Side-chain chemistry at a nanobody interface with a bacterial cytoplasmic protein

A binder at this site had to meet two chemical demands within a small area. The target, a cytoplasmic protein from Pseudomonadota, presented methionine, isoleucine and aromatic side chains close to acidic residues and backbone polar groups. Covering nonpolar surface releases water favorably, but burying a polar group is costly unless it finds a new partner. The structures and outcomes described here were all computed, and no affinity measurement supports them.

The target sequence was: MRTESAKDYGSSLVSAGFYEVHGNPQRGDVVVIRSIPDHPHGHMAMYDGQIWISDFRQQHGFYPGPAYRSAKPPYRMYRHD

The starting nanobody sequence was: QVQLVESGGGSVQAGGSLRLSCAASGSISSFKKIGWYRQAPGKQRELVAAILLLGALMYADFVKGRFTISRDNAKNTVYLQMNSLKPEDTAVYYCKASDGINGDNPDVPDYWGQGTQVTVSS

Folding the sequences together gives this model.
């Protein structure tokens, strides 16, 4: 049974000292993306300086697949200095 | 395949401290997520703390600054320093390593330790 959802990780990042940012990503930034009907756990990805990485390297930005790219659910981006 | 072995659990009184260790049989530096989960009797397993690729940290809200996760890549070991322990922290603590950060991809293997018991008495 799944016991965690990526959509809930924003507060866990803030608890670790991350703060919300806007604009162009920098290496080490993390996005947390709200769920969509077909993907109830949401999504998280990390920017390595060139590409967004999650469970795979994401070729088309931080939305991980076609359903996400079509729906464009709300997201937040986090940074830690 | 990597094997994970937790140690450092035990019984302490409220307000006390424990340091958990998770020794890996191989390199841990390439895992996208490594960290600690806990499970109290009758409850679902829940995240306590994790280290993501590139060193990003996550802590569950209930930690409230009391716990610190760290790792020593040369020793292939992850630590959880637990301070100001409360009776509600009583649980089996598990180490987990994963090649994914989202946790919902069945094609990505997860590696779990056998767990170490932490008991906090009032």
């Amino acid at each position: 049974m799944r016991t965690e959802s990526a959509k809930d990780y924003g507060s866990s990042l803030v608890s670790a000292g991350f703060y919300e940012v806007h604009g162009n990503p920098q290496r080490g930034d993390v996005v947390v993306i709200r769920s969509i009907p077909d993907h109830p756990h949401g999504h998280m990805a990390m920017y390595d300086g060139q590409i967004w990485i999650s469970d795979f390297r994401q070729q088309h930005g931080f939305y991980p697949g076609p359903a996400y790219r079509s729906a464009k659910p709300p997201y937040r981006m986090y940074r830690h200095d | 395949q990597v094997q994970l072995v937790e140690s450092g659990g035990g019984s302490v009184q409220a307000g006390g401290s424990l340091r958990l260790s998770c020794a890996a049989s191989g390199s841990i530096s390439s895992f996208k997520k490594i960290g600690w989960y806990r499970q109290a009797p009758g409850k679902q397993r829940e995240l306590v703390a994790a280290i993501l690729l590139l060193g990003a940290l996550m802590y569950a809200d209930f930690v409230k600054g009391r716990f610190t996760i760290s790792r020593d890549n040369a020793k292939n070991t992850v630590y959880l320093q637990m301070n100001s322990l409360k009776p509600e922290d009583t649980a089996v603590y598990y180490c987990k390593a994963s090649d994914g950060i989202n946790g919902d991809n069945p094609d990505v293997p997860d590696y779990w330790g056998q767990g170490t018991q932490v008991t906090v008495s009032s």

Residues are numbered sequentially along each chain, without an antibody numbering scheme. In the starting model, the binder's CDR2 lay across a target helix bearing Tyr9, Ser12 and Leu13, and reached Phe18, Met44 and Met46. CDR3 met the target's His43 to Ala45 strand and the loop carrying Ser54 and Asp55, while CDR1 touched target Tyr9, Glu4 and Ile53. Each trial made one mutation in the best design so far.

The first trial placed K32L in CDR1, and the binder was predicted to be a far weaker hit than the starting design. Lys32 had rested against target Ile53, whereas the leucine variant could not be placed on the target with confidence. Leucine might seem a natural partner for isoleucine, but it lacks lysine's reach and positive charge, either of which may have mattered beside a loop containing target Asp55.

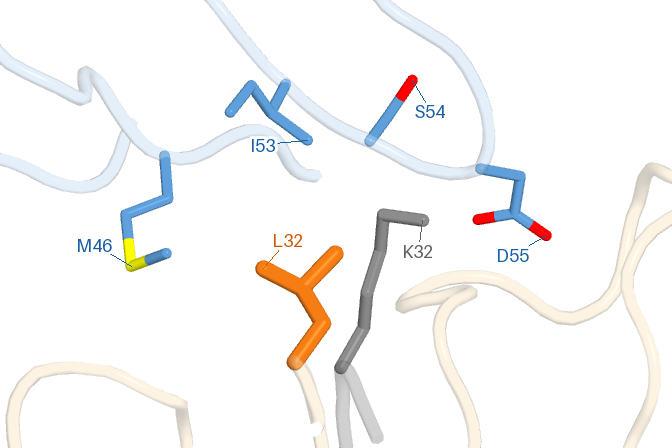
K32L near target Met46, Ile53, Ser54 and Asp55, with the old side chain in gray, the new one in orange and target residues in blue. Dashes in these pictures mark polar contacts in a single prediction; the text follows the consensus of the predictions, so the two can differ.

With N102D in CDR3, the predicted affinity fell. Asn102 had lain against target His43 and Met44 and formed hydrogen bonds with Arg2, Asp55 and the Met44 backbone. Aspartate held no lasting contact, and the pose shifted, breaking the binder's hydrogen bonds from Lys33 to target Tyr9 and from Tyr59 to the Ser12 backbone. Replacing an amide with a carboxylate probably removed a needed donor and brought like charge toward Asp55.

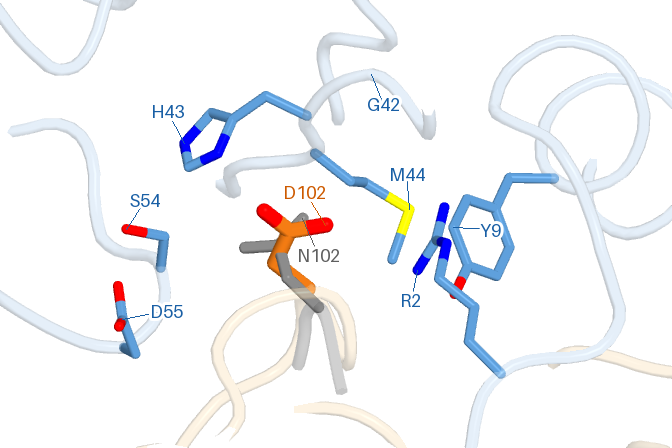
N102D with target Arg2, His43, Met44 and Asp55.

The K32A variant was modelled to bind far less tightly than the starting design. Alanine lost the contact with target Ile53 and made no stable replacement. Since neither a small nor a larger nonpolar residue had substituted for lysine, its length or charge appeared important, although these trials could not separate the two.

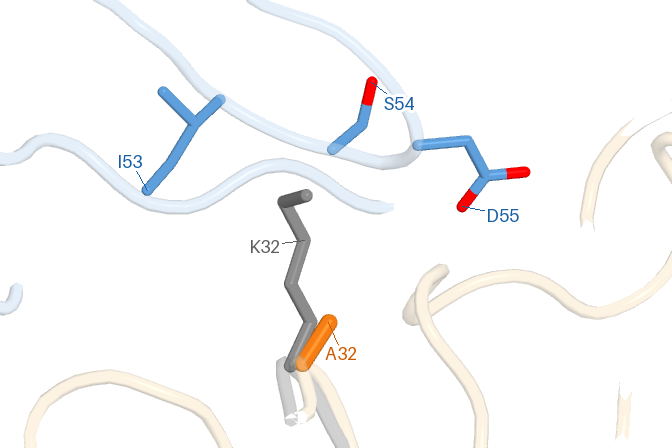
K32A with target Ile53, Ser54 and Asp55.

The binder was next altered by D99E in CDR3, and its predicted grip tightened. Asp99 had only grazed target Asp55, and glutamate had no persistent target contact. Elsewhere, binder Lys32 left target Ile53 and binder Tyr59 lost a hydrogen bond to Ser12. The contacts did not explain the gain, though the longer side chain may have moved its negative charge away from Asp55. D99E was carried forward in the new best design.

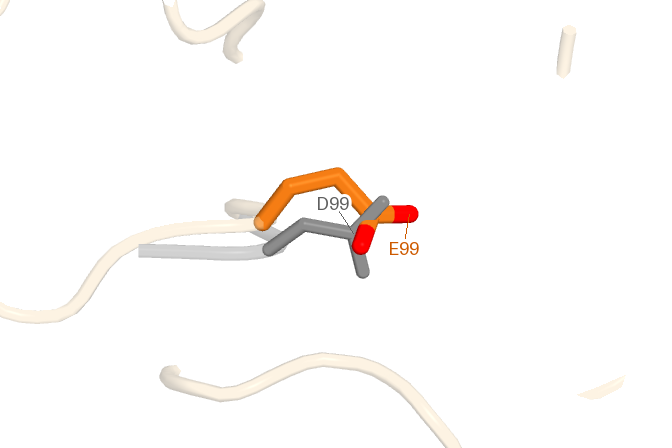
D99E, with no target residue near enough to be drawn.

Following N102P, the computed affinity decreased sharply relative to the best design so far. Asn102 had touched target His43 and hydrogen-bonded to the Met44 backbone and to Asp55, engaging the latter through both side chain and backbone. The proline variant yielded no reliable pose. Proline has neither a side-chain amide nor a backbone NH, and it restricts loop geometry, so it probably could not support this network.

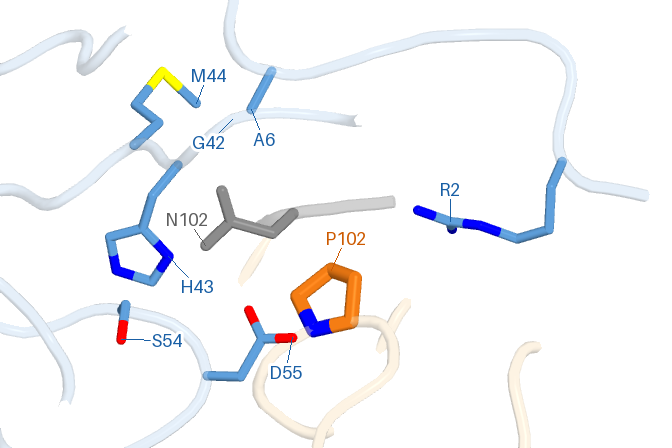
N102P, laid onto the earlier design's pose, with target His43, Met44 and Asp55.

The CDR2 mutation A56S was predicted to give looser binding than the best design so far. Both alanine and serine sat against target Phe18, and binder Lys32 regained its contact with target Ile53. The likely cost was a hydroxyl group placed against a nonpolar surface without a hydrogen-bond partner.

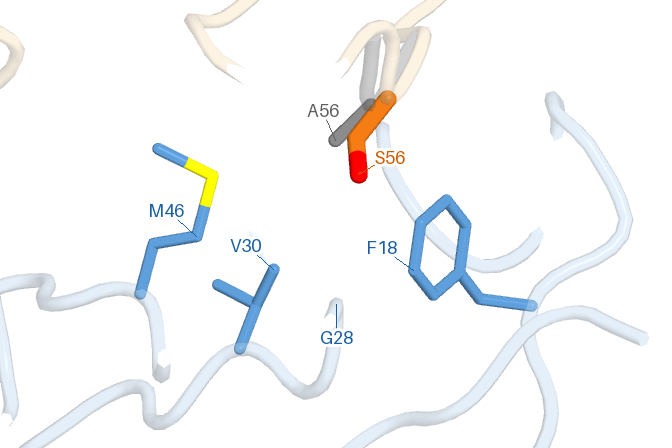
A56S with target Phe18, Val30 and Met46.

The binder with I101T in CDR3 was a comparable predicted hit to the best design so far. Ile101 had packed against target Met44 and Ser54. Threonine touched Met46 and Ser54, added a hydrogen bond to the Met44 backbone, and kept the backbone hydrogen bond to Asp55. Binder Lys32 also gained contacts with target Ile53 and Ser54. The new interactions may only have repaid the loss of nonpolar surface, and the mutation was not retained.

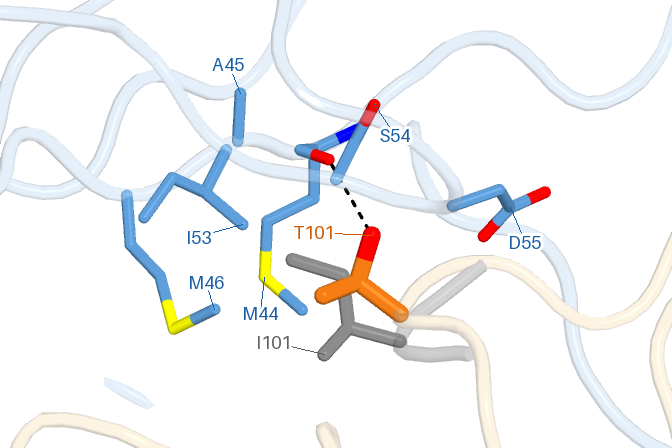
I101T with target Met44, Met46, Ser54 and Asp55.

When the binder carried I101L, its predicted affinity rose. Leucine lay against target Ala45 and Ser54 where isoleucine had met Met44 and Ser54. The backbone hydrogen bond to Asp55 persisted, and binder Lys32 again reached target Ile53. Because the two residues are isomers, shape was the likely cause: branching one carbon farther from the backbone may have allowed a better fit against the strand. I101L joined D99E in the best design so far.

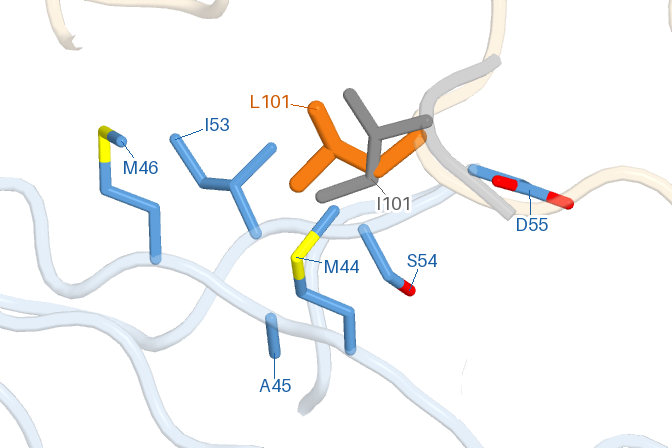
I101L with target Met44, Ala45, Ser54 and Asp55.

The L57F variant, changed in CDR2, was computed to bind less tightly than this design. Leu57 had only brushed target Ser12, Leu13, Ala16 and Phe18, and phenylalanine remained just as marginal against the last three. The larger ring thus added no firm packing. Binder Leu54 and Leu101 gained contacts with target Asp48 and Met46, respectively, but the contacts gave no clear reason for the decline.

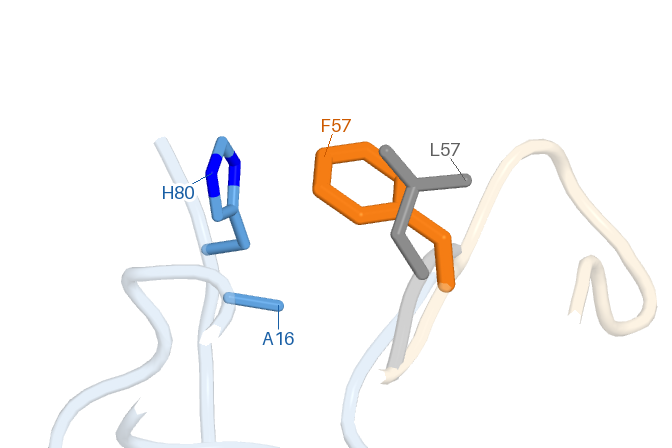
L57F with target Ala16 and His80.

With L57W, the binder's modelled grip loosened. Tryptophan settled against target Ala16 in place of leucine's glancing contacts, and the same Leu54 and Leu101 contacts appeared. However, binder Asp61 lost its hydrogen bond to target Ser11. The bulky indole may have disturbed the seating of the binder along the helix.

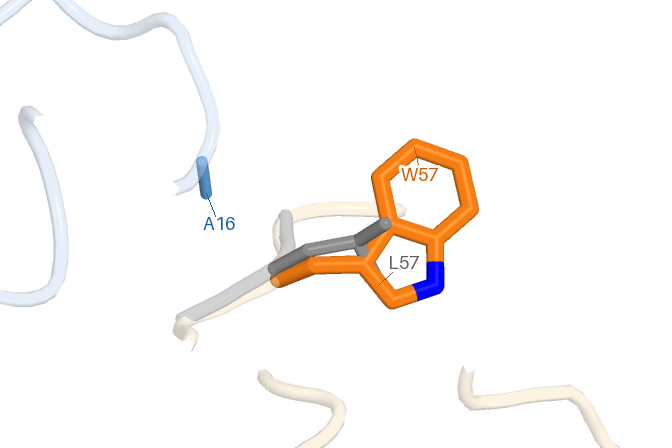
L57W with target Ala16.

After V108H in CDR3, the predicted affinity was maintained. Val108 had rested on target Asp55, while histidine found no consistent partner. The backbones of binder Gly103 and Asp104 gained hydrogen bonds to Asp55, and binder Lys32 lost contact with target Ser54. These changes may have offset one another, suggesting that the valine contact was dispensable. The best design so far kept Val108.

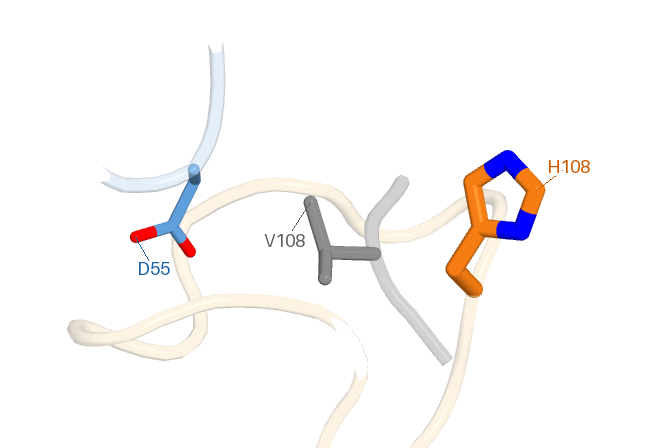
V108H with target Asp55.

L101V was expected to bind more loosely than the best design so far. Valine preserved the Ser54 contact and the backbone hydrogen bond to Asp55, but touched target Met44 instead of Ala45. Binder Lys32 and Met58 also lost their packing on target Ile53 and Met44, respectively. Shorter than leucine and branched next to the backbone, valine probably filled the space less well.

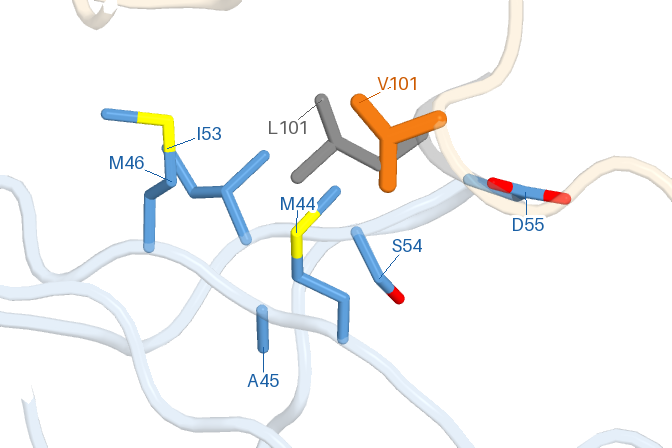
L101V with target Met44, Ala45, Ser54 and Asp55.

The binder with L57I was a weaker predicted hit. Isoleucine packed on target Ala16, replacing leucine's light contacts, and binder Leu54 and Leu101 again gained target Asp48 and Met46. These additions did not account for the result. As the volume at position 57 was unchanged, side-chain shape or backbone preference may have been responsible.

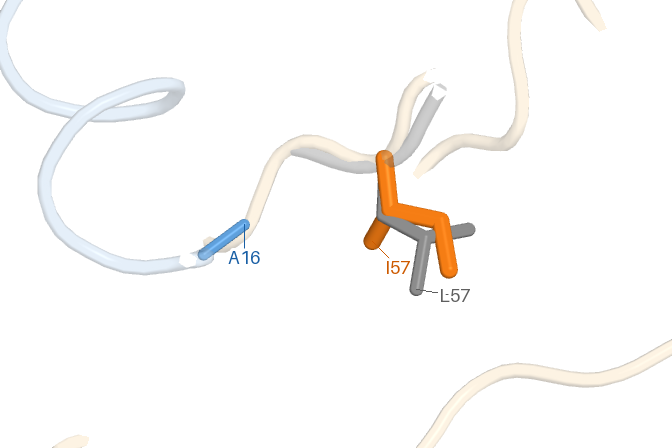
L57I with target Ala16.

With N102Y, the computed affinity fell steeply. Tyrosine lay against target Ala6, Tyr9 and His43, but made none of asparagine's hydrogen bonds to Met44 and Asp55. Binder Leu52 and Met58 both lost their packing on target Met44, and Lys32 left Ser54. Together with the aspartate and proline variants, this suggested that the site required a compact, neutral hydrogen-bond donor, for which aromatic packing was no substitute.

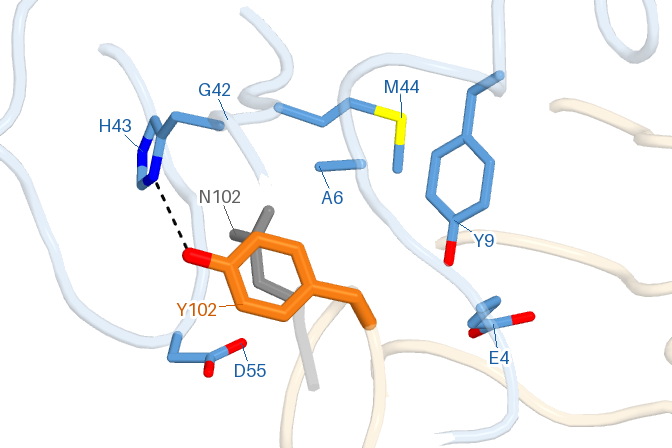
N102Y with target Ala6, Tyr9, His43, Met44 and Asp55.

The L101Y variant was predicted to bind far less tightly than the best design so far. Tyrosine kept the Ser54 contact and the backbone hydrogen bond to Asp55, but exchanged target Ala45 for Met44. Binder Lys32, Leu53 and Asp61 lost their interactions with target Ser54, Ile53 and Ser11, respectively. Such scattered losses suggested that the rigid ring was too large to fit without unsettling the wider interface.

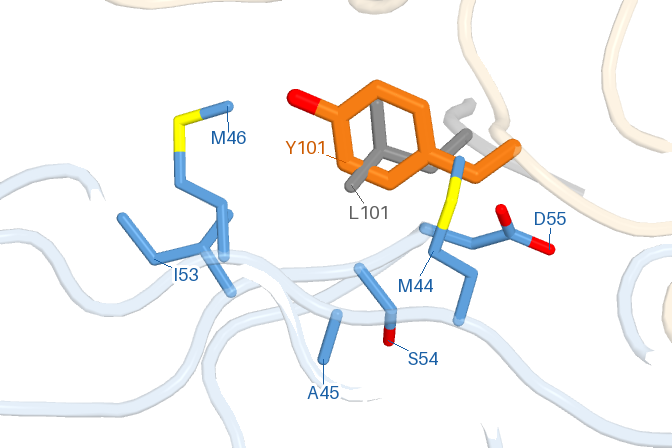
L101Y with target Met44, Ala45, Ser54 and Asp55.

L101M left the binder's predicted grip about as it was. Methionine reproduced leucine's interactions with target Ala45, Ser54 and Asp55 and also reached Met44 and Met46, while binder Leu52 lost its contact with Met46. A flexible nonpolar chain apparently suited this space as well as leucine did, with packing partly redistributed between the loops. Leu101 was retained.

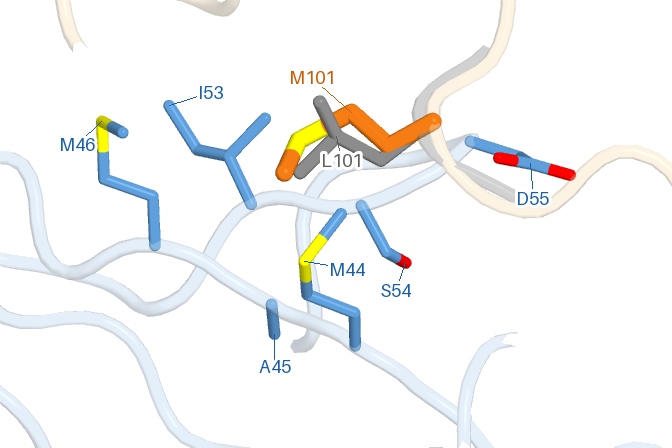
L101M with target Met44, Ala45, Met46 and Ser54.

Following L57V, the modelled affinity decreased. Valine packed on target Ala16 instead of lightly touching the helix and Phe18, with no change in contacts elsewhere. Smaller, equal-sized and larger replacements had now all fared worse than leucine. The contacts left this preference unexplained, though Leu57 may have helped to shape CDR2.

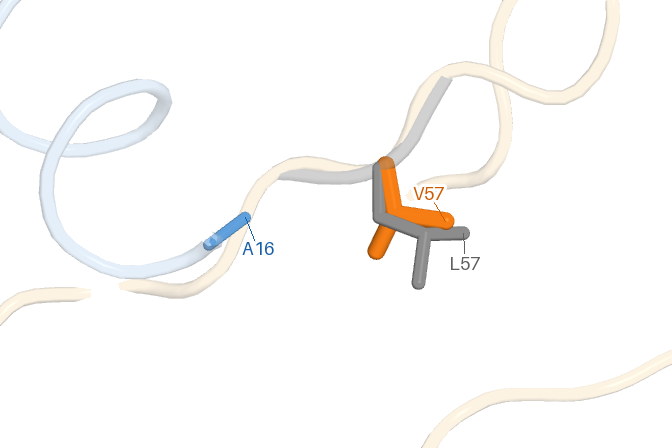
L57V with target Ala16.

The best design overall combined D99E and I101L. It had a confidently modelled interface and was predicted to bind far better than the starting nanobody.

Its sequence was: QVQLVESGGGSVQAGGSLRLSCAASGSISSFKKIGWYRQAPGKQRELVAAILLLGALMYADFVKGRFTISRDNAKNTVYLQMNSLKPEDTAVYYCKASEGLNGDNPDVPDYWGQGTQVTVSS

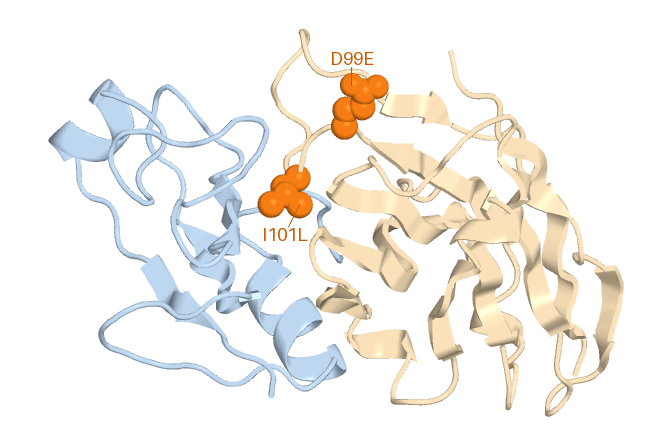
The final complex, with the target in pale blue, the binder in pale orange and the D99E and I101L side chains as orange spheres.

Taken together, the predictions favored a binder whose CDR3 met the target's His43 to Ala45 strand and Asp55 with closely fitted side chains. Position 102 needed asparagine, hydrogen-bonding to the Met44 backbone and Asp55, and aspartate, proline and tyrosine were all disfavored. Position 101 was best served by leucine or methionine, nonpolar residues without a branch next to the backbone. Isoleucine, threonine and valine did less well there, and tyrosine was especially poor. Glutamate was preferred to aspartate at position 99 despite making no lasting target contact, while position 108 tolerated histidine as well as valine.

Outside CDR3, the predictions favored lysine at position 32 beside target Ile53 and Ser54, alanine rather than serine at position 56 against Phe18, and leucine at position 57. Binder Leu52, Leu53, Leu54 and Met58 covered the nonpolar patch around target Met44 and Met46, while Lys33, Tyr59 and Asp61 hydrogen-bonded to the helix, although none of these was tested by mutation. The changes to avoid, on this computed evidence, were the loss of Lys32, added negative charge at position 102, and aromatic bulk at positions 57, 101 and 102.